Researcher: How does an antibody grip a surface where small alanines and prolines lie among charged side chains and exposed backbone? That is the problem posed by this site on a decarboxylase family protein from Oleiagrimonas sp.

The target is: MVALPGGCGTLEELFEAITLKRLGLYFKPIVLLDTDGLFAPLTAYLDRLIDARFMNPEHAAMWQRVATPENVLPAIRATPDWRGDARARAVPR

The starting antibody Fv is: VH: DVKLQESGGGSVKLGGSLKLSCVVSGFTFSLYSMSWVRQTPEKRLELVAVIRGNGSVTYYPDNVKGRFTISRDNAENTLYLQMSSLKSEDTALYYCARGISNFSPLEYWGQGTSVTVSS VL: DIQLTQSPASLAVSLGQRATISCRASQSKGKYFQFYIHWYQHKPGQPPKLLIKYADQLHSGVPARFSGSGSGTDFTLNIHPVEEEDTATYYCQHDYDLPYTFGGGTKLEIK

Predicted structure:
Amino acid sequence: MVALPGGCGTLEELFEAITLKRLGLYFKPIVLLDTDGLFAPLTAYLDRLIDARFMNPEHAAMWQRVATPENVLPAIRATPDWRGDARARAVPR
Amino acid sequence: DVKLQESGGGSVKLGGSLKLSCVVSGFTFSLYSMSWVRQTPEKRLELVAVIRGNGSVTYYPDNVKGRFTISRDNAENTLYLQMSSLKSEDTALYYCARGISNFSPLEYWGQGTSVTVSS
Amino acid sequence: DIQLTQSPASLAVSLGQRATISCRASQSKGKYFQFYIHWYQHKPGQPPKLLIKYADQLHSGVPARFSGSGSGTDFTLNIHPVEEEDTATYYCQHDYDLPYTFGGGTKLEIK
């Protein structure tokens, strides 16, 4: 999934992908193309959820932010294989 | 606990070579990008190289490109920096670092390994 | 590349007073650029430590006497009250895109 800046429909799709990937039901890359910084408050909030132990630090590897379109494909290619221990990683620490 | 430990620093002559290592523990190494950051004698911090969890390289600054090679061995939990054609400007304290997610902010740093390039 | 300019280069502050450190970016990359600004503390003989992330969010375990603020191109780290253990060099950093760049550092001394 490549998310572009958008409204609540885009955010709903993005959070569905993140949730399913956390649960081991989605394994494809999640890339945020953030050319003007619109997603920055969202990624800061996700880090806050990790700090509060609602998610594990390793969950930050489920998505990637890129600032430019030419970095989208490299980010997709470098996405870690999530399939292995996805259920073990789903449990908050 | 997350631990990063650099090694391999030392004194080397101009034009020489040196290979730095960083052994990591306490996290799933292959999920994280890793960075080498150096502190110059003038106390400036400079990004030296970035490598993704899968081993693809994402960055070298122009002043080290072609002379330095970042690599990793995920089976051995070890990050490397191969330095060659060393210049006096390369004298610095070299840190390995791991970000929260992609590349930054850099949450964990090692103690650093010192590199001195002399004539 | 985005350059970060810190001021002052050094600062001497009495125990219990306020230290204020500025970081200016050469350009802003949009309305939300502050979310890419972070602050580090570096004491000799120790690794750098992350203090503030996203301009104003304390990293886990960092005392509340540290605070960050700013927007656009101007960002500030405040330490109040200053304690003996705060003797260090402080760096701002951006991570909007590669390369990350750091400010030149501000050395804080007590007294």

Modeller: Every structure here is generated by a model, and binding effects are predicted by evaluating those interfaces, with nothing measured. Numbering is sequential along each chain. Each round is compared with the parent sequence, the best design so far.

Researcher: Light-chain Lys29 and Gly30 only graze target Asp36. Do K29N and G30Y affect binding at all?

Modeller: Yes, they are predicted to weaken it. The variant has no reliable pose, so contacts cannot explain why, though replacing glycine may strain the loop.

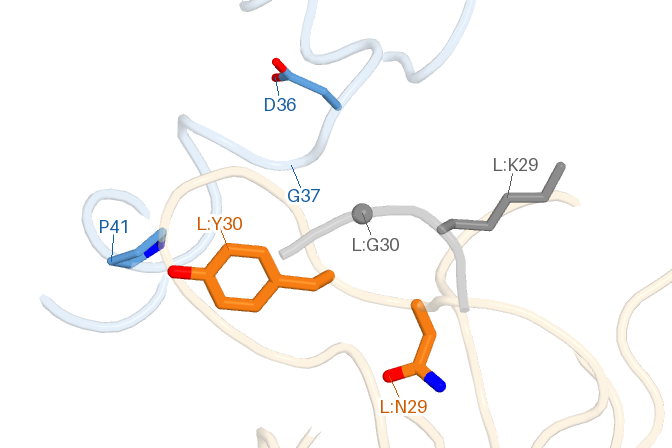
Light-chain K29N and G30Y are overlaid on the earlier pose near target Asp36, with old side chains gray, new ones orange and target residues blue. Here and below, any dashes link polar atoms that lie close in one sampled model; the text goes by what most predictions agree on, which may be fewer bonds.

Researcher: Heavy-chain Arg52 hydrogen-bonds to target Gln64 and rests on target Ala78, while heavy-chain Asn102 touches that same glutamine. Do R52V and N102D weaken binding?

Modeller: Yes, the prediction says they do. No dependable pose emerges, but valine cannot supply arginine's hydrogen bond, and aspartate may be costly to bury.

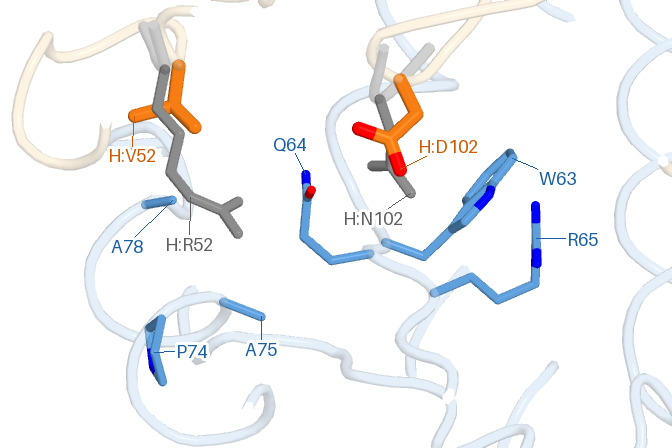
Heavy-chain R52V and N102D appear with target Gln64, Arg65 and Ala78.

Researcher: Heavy-chain Leu31 nestles against target Glu58, Ala61, Pro80 and Trp82. Is L31I, with R52I at that Gln64-binding heavy-chain arginine, an improvement?

Modeller: No, a predicted step backward. The geometry is uncertain, although both isoleucines branch near the backbone and might fit poorly.

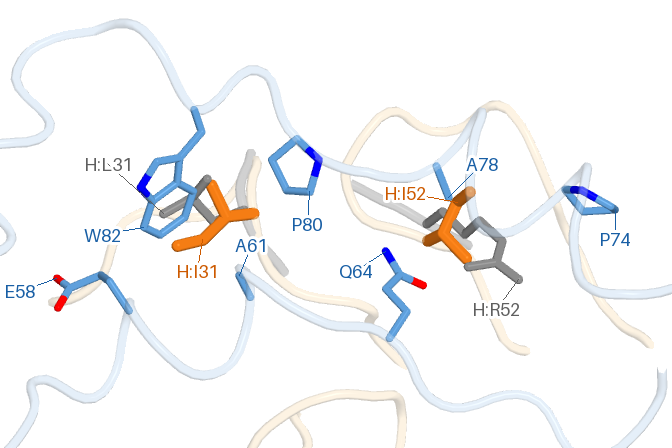
Heavy-chain L31I and R52I appear with target Gln64, Ala78 and Trp82.

Researcher: Light-chain Ser60 skims target Asp51, and light-chain Asp97 contacts target Ala67. Do S60H and D97T, with heavy-chain L31Y at the leucine beside target Trp82, change anything?

Modeller: Not really, they are predicted to be neutral, so the parent sequence stays. The tyrosine keeps leucine's partners except target Glu58, the histidine has no consistent contact, and the threonine only brushes target Ala67. Hydrogen bonds to target Glu58 and Arg65 disappear elsewhere, so contacts don't fully explain the tie.

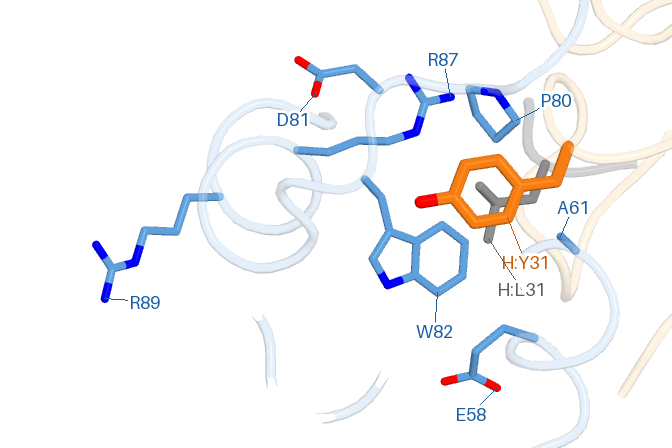
Heavy-chain L31Y appears with target Ala61, Pro80 and Trp82.

Researcher: Heavy-chain Asn54 hydrogen-bonds to the target's Arg77 backbone and touches its Ala78. Light-chain Gln57 hydrogen-bonds to target Arg48 and Asp51. Do N54M and Q57I weaken binding?

Modeller: Yes, computed binding weakens. There is no trustworthy pose, but neither hydrophobic replacement can reproduce its amide's hydrogen bonds, a plausible cause.

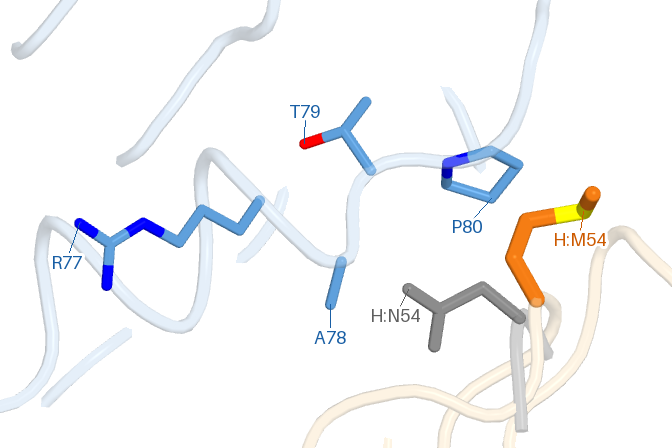
Heavy-chain N54M appears with target Arg77 and Ala78.

Researcher: Light-chain Phe35 lies against target Ala40, Pro41 and Ala44. Does F35G, with heavy-chain R52Y at the arginine contacting target Gln64 and Ala78, improve on the parent sequence?

Modeller: Yes, a predicted improvement, and both mutations carry forward. The tyrosine rests on target Ala78, and the glycine backbone hydrogen-bonds to target Arg65. Light-chain Tyr32 gains a backbone bond with target Asp36 while leaving target Pro41. Removing the phenyl ring may let the loop settle differently, but neither mutation is tested alone.

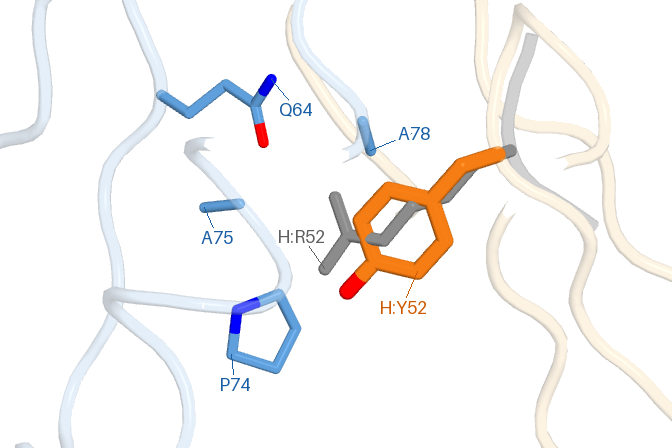
Heavy-chain R52Y appears with target Gln64, Ala75 and Ala78.

Researcher: Heavy-chain Asn102 now hydrogen-bonds to the target's Arg65 backbone, and light-chain Lys31 grazes target Asp36. Do N102D and K31N affect binding?

Modeller: Yes, they greatly weaken predicted binding. No reliable pose results. Aspartate lacks asparagine's hydrogen-bond donor, and both mutations make the antibody more negative, which may suit this partly acidic site badly.

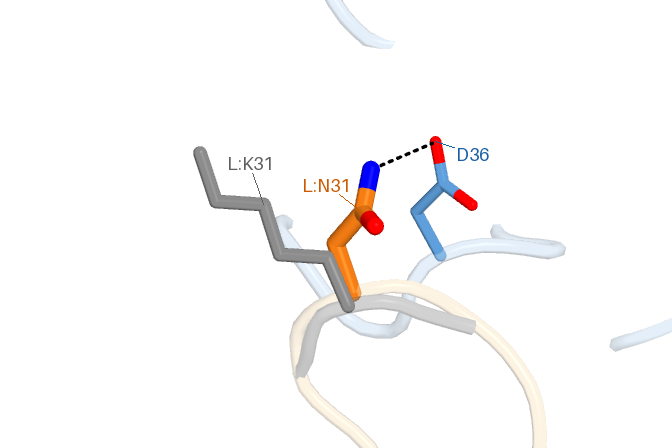
Light-chain K31N appears with target Asp36.

Researcher: Heavy-chain Tyr32 hydrogen-bonds to the target backbone at Pro57. Light-chain Tyr96 does so at Thr35, and touches target Ala67 and Thr68. Do Y32F and Y96F weaken binding?

Modeller: No, they are predicted to strengthen it, and both are kept. Heavy-chain Phe32 lies against target Glu58 and Ala61, while light-chain Phe96 retains tyrosine's packing. Perhaps one or both hydroxyls do not repay the cost of shedding water.

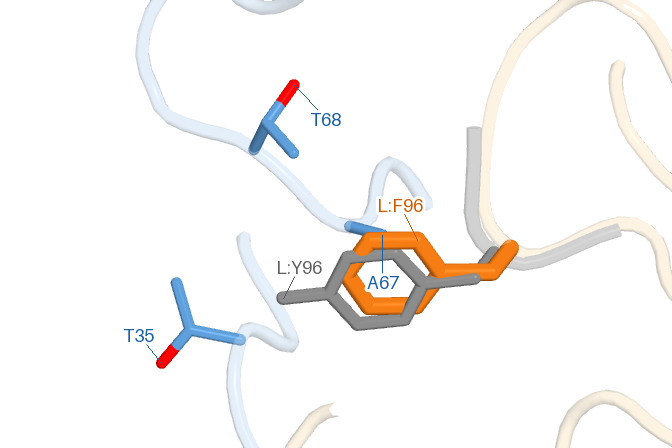
Light-chain Y96F appears with target Thr35, Ala67 and Thr68.

Researcher: Heavy-chain Tyr52 and Ser101 touch target Ala78 and Ala60 respectively, while heavy-chain Phe103 has no regular partner. Are Y52N, S101N and F103K an improvement?

Modeller: No, a computed step backward. Both asparagines keep those contacts, the first adding a hydrogen bond to the target's Ala78 backbone, and the lysine skims target Gln64. Contacts don't readily explain the decline, though losing aromatic rings might loosen the loops.

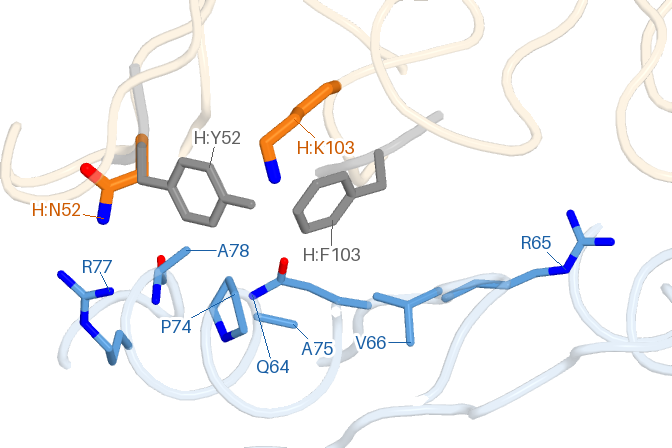
Heavy-chain Y52N and F103K appear with target Gln64 and Ala78.

Researcher: Heavy-chain Asn102 now just brushes target Gln64 and Arg65, while light-chain Lys31 meets target Asp36 through packing and a backbone bond. Do N102P and K31L make any difference?

Modeller: Yes, modelled binding weakens. Leucine preserves lysine's contacts, but proline makes no lasting ones, and heavy-chain Glu107 approaches the similarly charged target Asp47. Proline may be distorting the third heavy-chain binding loop.

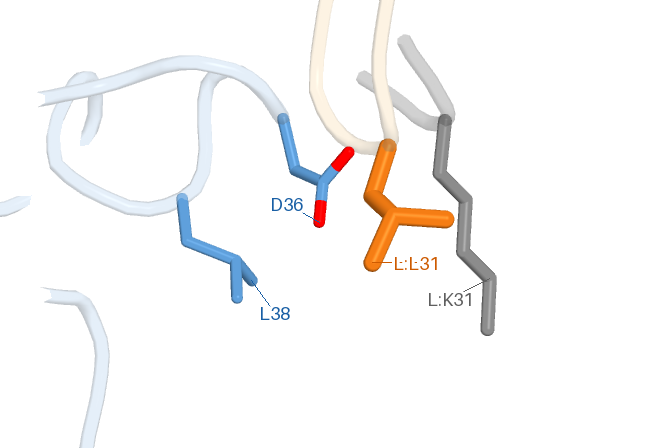
Light-chain K31L appears with target Asp36 and Leu38.

Researcher: Heavy-chain Ser33 and Glu107 and light-chain Ala55 all lack consistent target contacts. Do S33N, E107A and A55L weaken binding?

Modeller: No, they strengthen predicted binding, and all join the parent sequence. Only the asparagine engages the target, hydrogen-bonding to its Gln64. Heavy-chain Tyr52 gains packing against target Gln64 and Ala75, though light-chain Gly35 loses its backbone bond. The longer polar side chain may help, as may removing a negative charge, but credit cannot be divided.

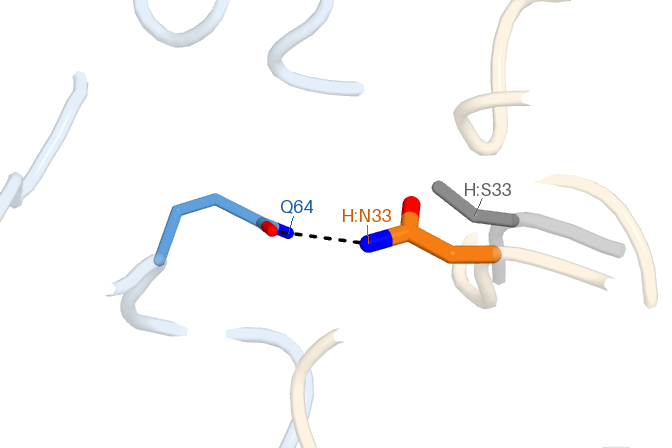
Heavy-chain S33N appears with target Gln64.

Researcher: Heavy-chain Gly53 grazes target Ala78, and light-chain Gln57 now only skims target Ala44, Arg48 and Asp51. Do G53A and Q57I improve on the parent sequence?

Modeller: No, the prediction is roughly equal, and neither is kept. Alanine meets target Pro80, while isoleucine brushes target Ala44. Packing lost elsewhere, at target Gln64 and Arg65, may offset the gain.

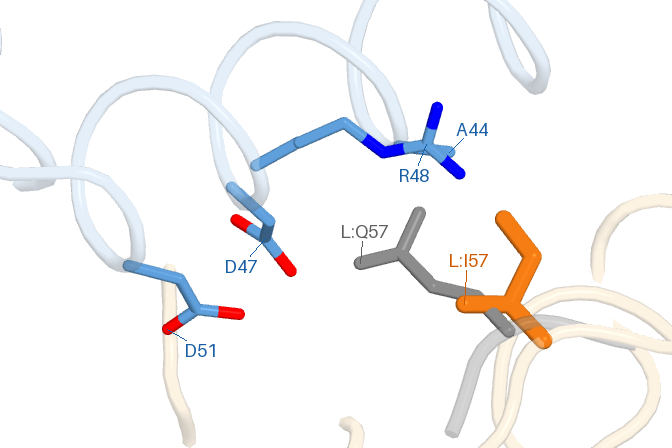
Light-chain Q57I appears with target Ala44, Arg48 and Asp51.

Researcher: Heavy-chain Tyr52 covers target Gln64, Ala75 and Ala78, and heavy-chain Asn54 still bonds to the target's Arg77 backbone. Light-chain Tyr36 packs and hydrogen-bonds among target Asp34, Ala40 and Arg65. Do Y52Q, N54D and Y36S alter binding?

Modeller: Yes, predicted binding is far weaker. The glutamine and aspartate keep only target Ala78, and serine has no stable contact. It is probably too short to replace tyrosine, although the heavy-chain losses may also matter.

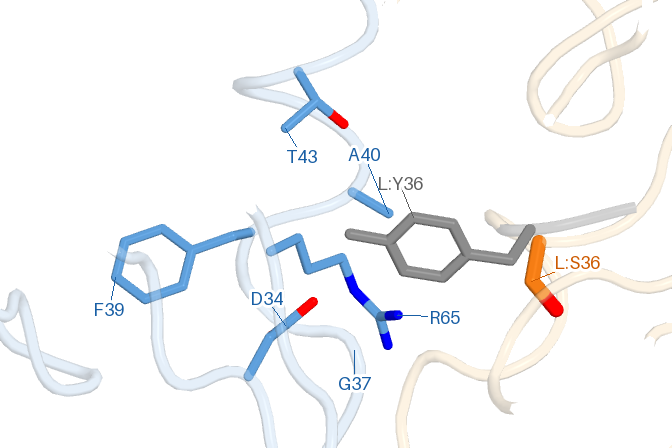
Light-chain Y36S appears with target Asp34, Ala40 and Arg65.

Researcher: Heavy-chain Val57 rests on target Pro74 and Ala78, and heavy-chain Gly53 brushes the latter. Do V57L and G53A weaken binding?

Modeller: No, computed binding looks unaffected, and the parent sequence stays. Alanine again reaches target Pro80, but leucine keeps only target Pro74, and packing at target Gln64 and Arg65 slips. These changes plausibly cancel.

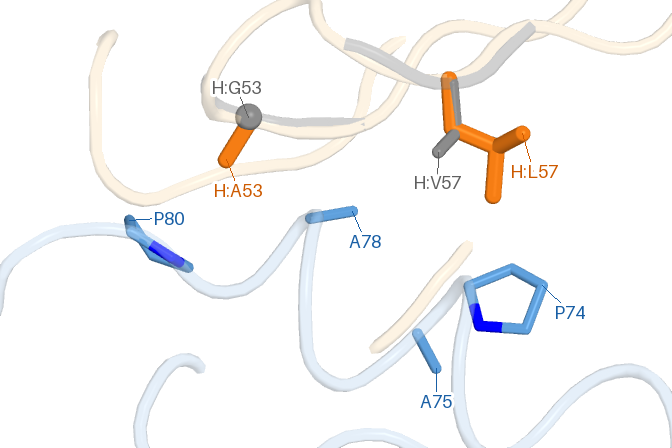
Heavy-chain V57L and G53A appear with target Pro74, Ala78 and Pro80.

Researcher: Light-chain Asp56 has no regular target partner. Is D56S, with heavy-chain V57L at the valine touching target Pro74 and Ala78, an improvement?

Modeller: No, it is predicted to be about level, so neither mutation is adopted. Serine stays unengaged, and leucine again holds only target Pro74. Some packing at target Gln64, Arg65 and Ala75 goes too, suggesting those contacts tolerate adjustment.

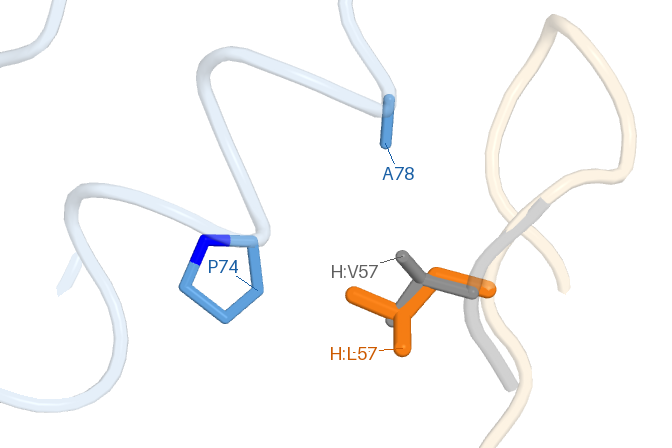
Heavy-chain V57L appears with target Pro74 and Ala78.

Researcher: Which design is best overall?

Modeller: It carries heavy-chain Y32F, S33N, R52Y and E107A with light-chain F35G, A55L and Y96F. Its predicted binding is far better than the starting antibody's, with moderate confidence in the interface.

Its sequence is: VH: DVKLQESGGGSVKLGGSLKLSCVVSGFTFSLFNMSWVRQTPEKRLELVAVIYGNGSVTYYPDNVKGRFTISRDNAENTLYLQMSSLKSEDTALYYCARGISNFSPLAYWGQGTSVTVSS VL: DIQLTQSPASLAVSLGQRATISCRASQSKGKYFQGYIHWYQHKPGQPPKLLIKYLDQLHSGVPARFSGSGSGTDFTLNIHPVEEEDTATYYCQHDFDLPYTFGGGTKLEIK

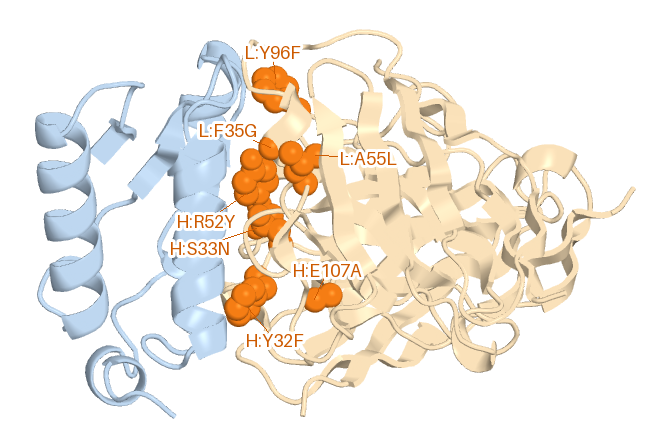
The final complex shows the target in pale blue, the antibody in pale orange and the changed side chains as orange spheres.

Researcher: What does this target want from a binder?

Modeller: The predictions favor aromatic packing supported by well-placed polar groups, though grouped mutations leave individual contributions uncertain.

On the light chain, that means Tyr36 reaching target Asp34 and Arg65, Phe96 against target Ala67, and glycine at position 35. The light-chain backbone at positions 31 and 32 pairs with target Asp36. Light-chain Lys53, never varied, forms salt bridges with target Asp47 and Asp51.

On the heavy chain, the predictions favor Leu31 by target Trp82, Phe32 by target Ala61 and Tyr52 over target Ala78. Neutral amides at heavy-chain positions 33, 54 and 102 bond to the target's Gln64 and its Arg77 and Arg65 backbones, respectively.

The predictions discourage combinations that turn heavy-chain Asn54 or Asn102 acidic or nonpolar, shorten light-chain Tyr36, or put an aliphatic or amide side chain at heavy-chain position 52.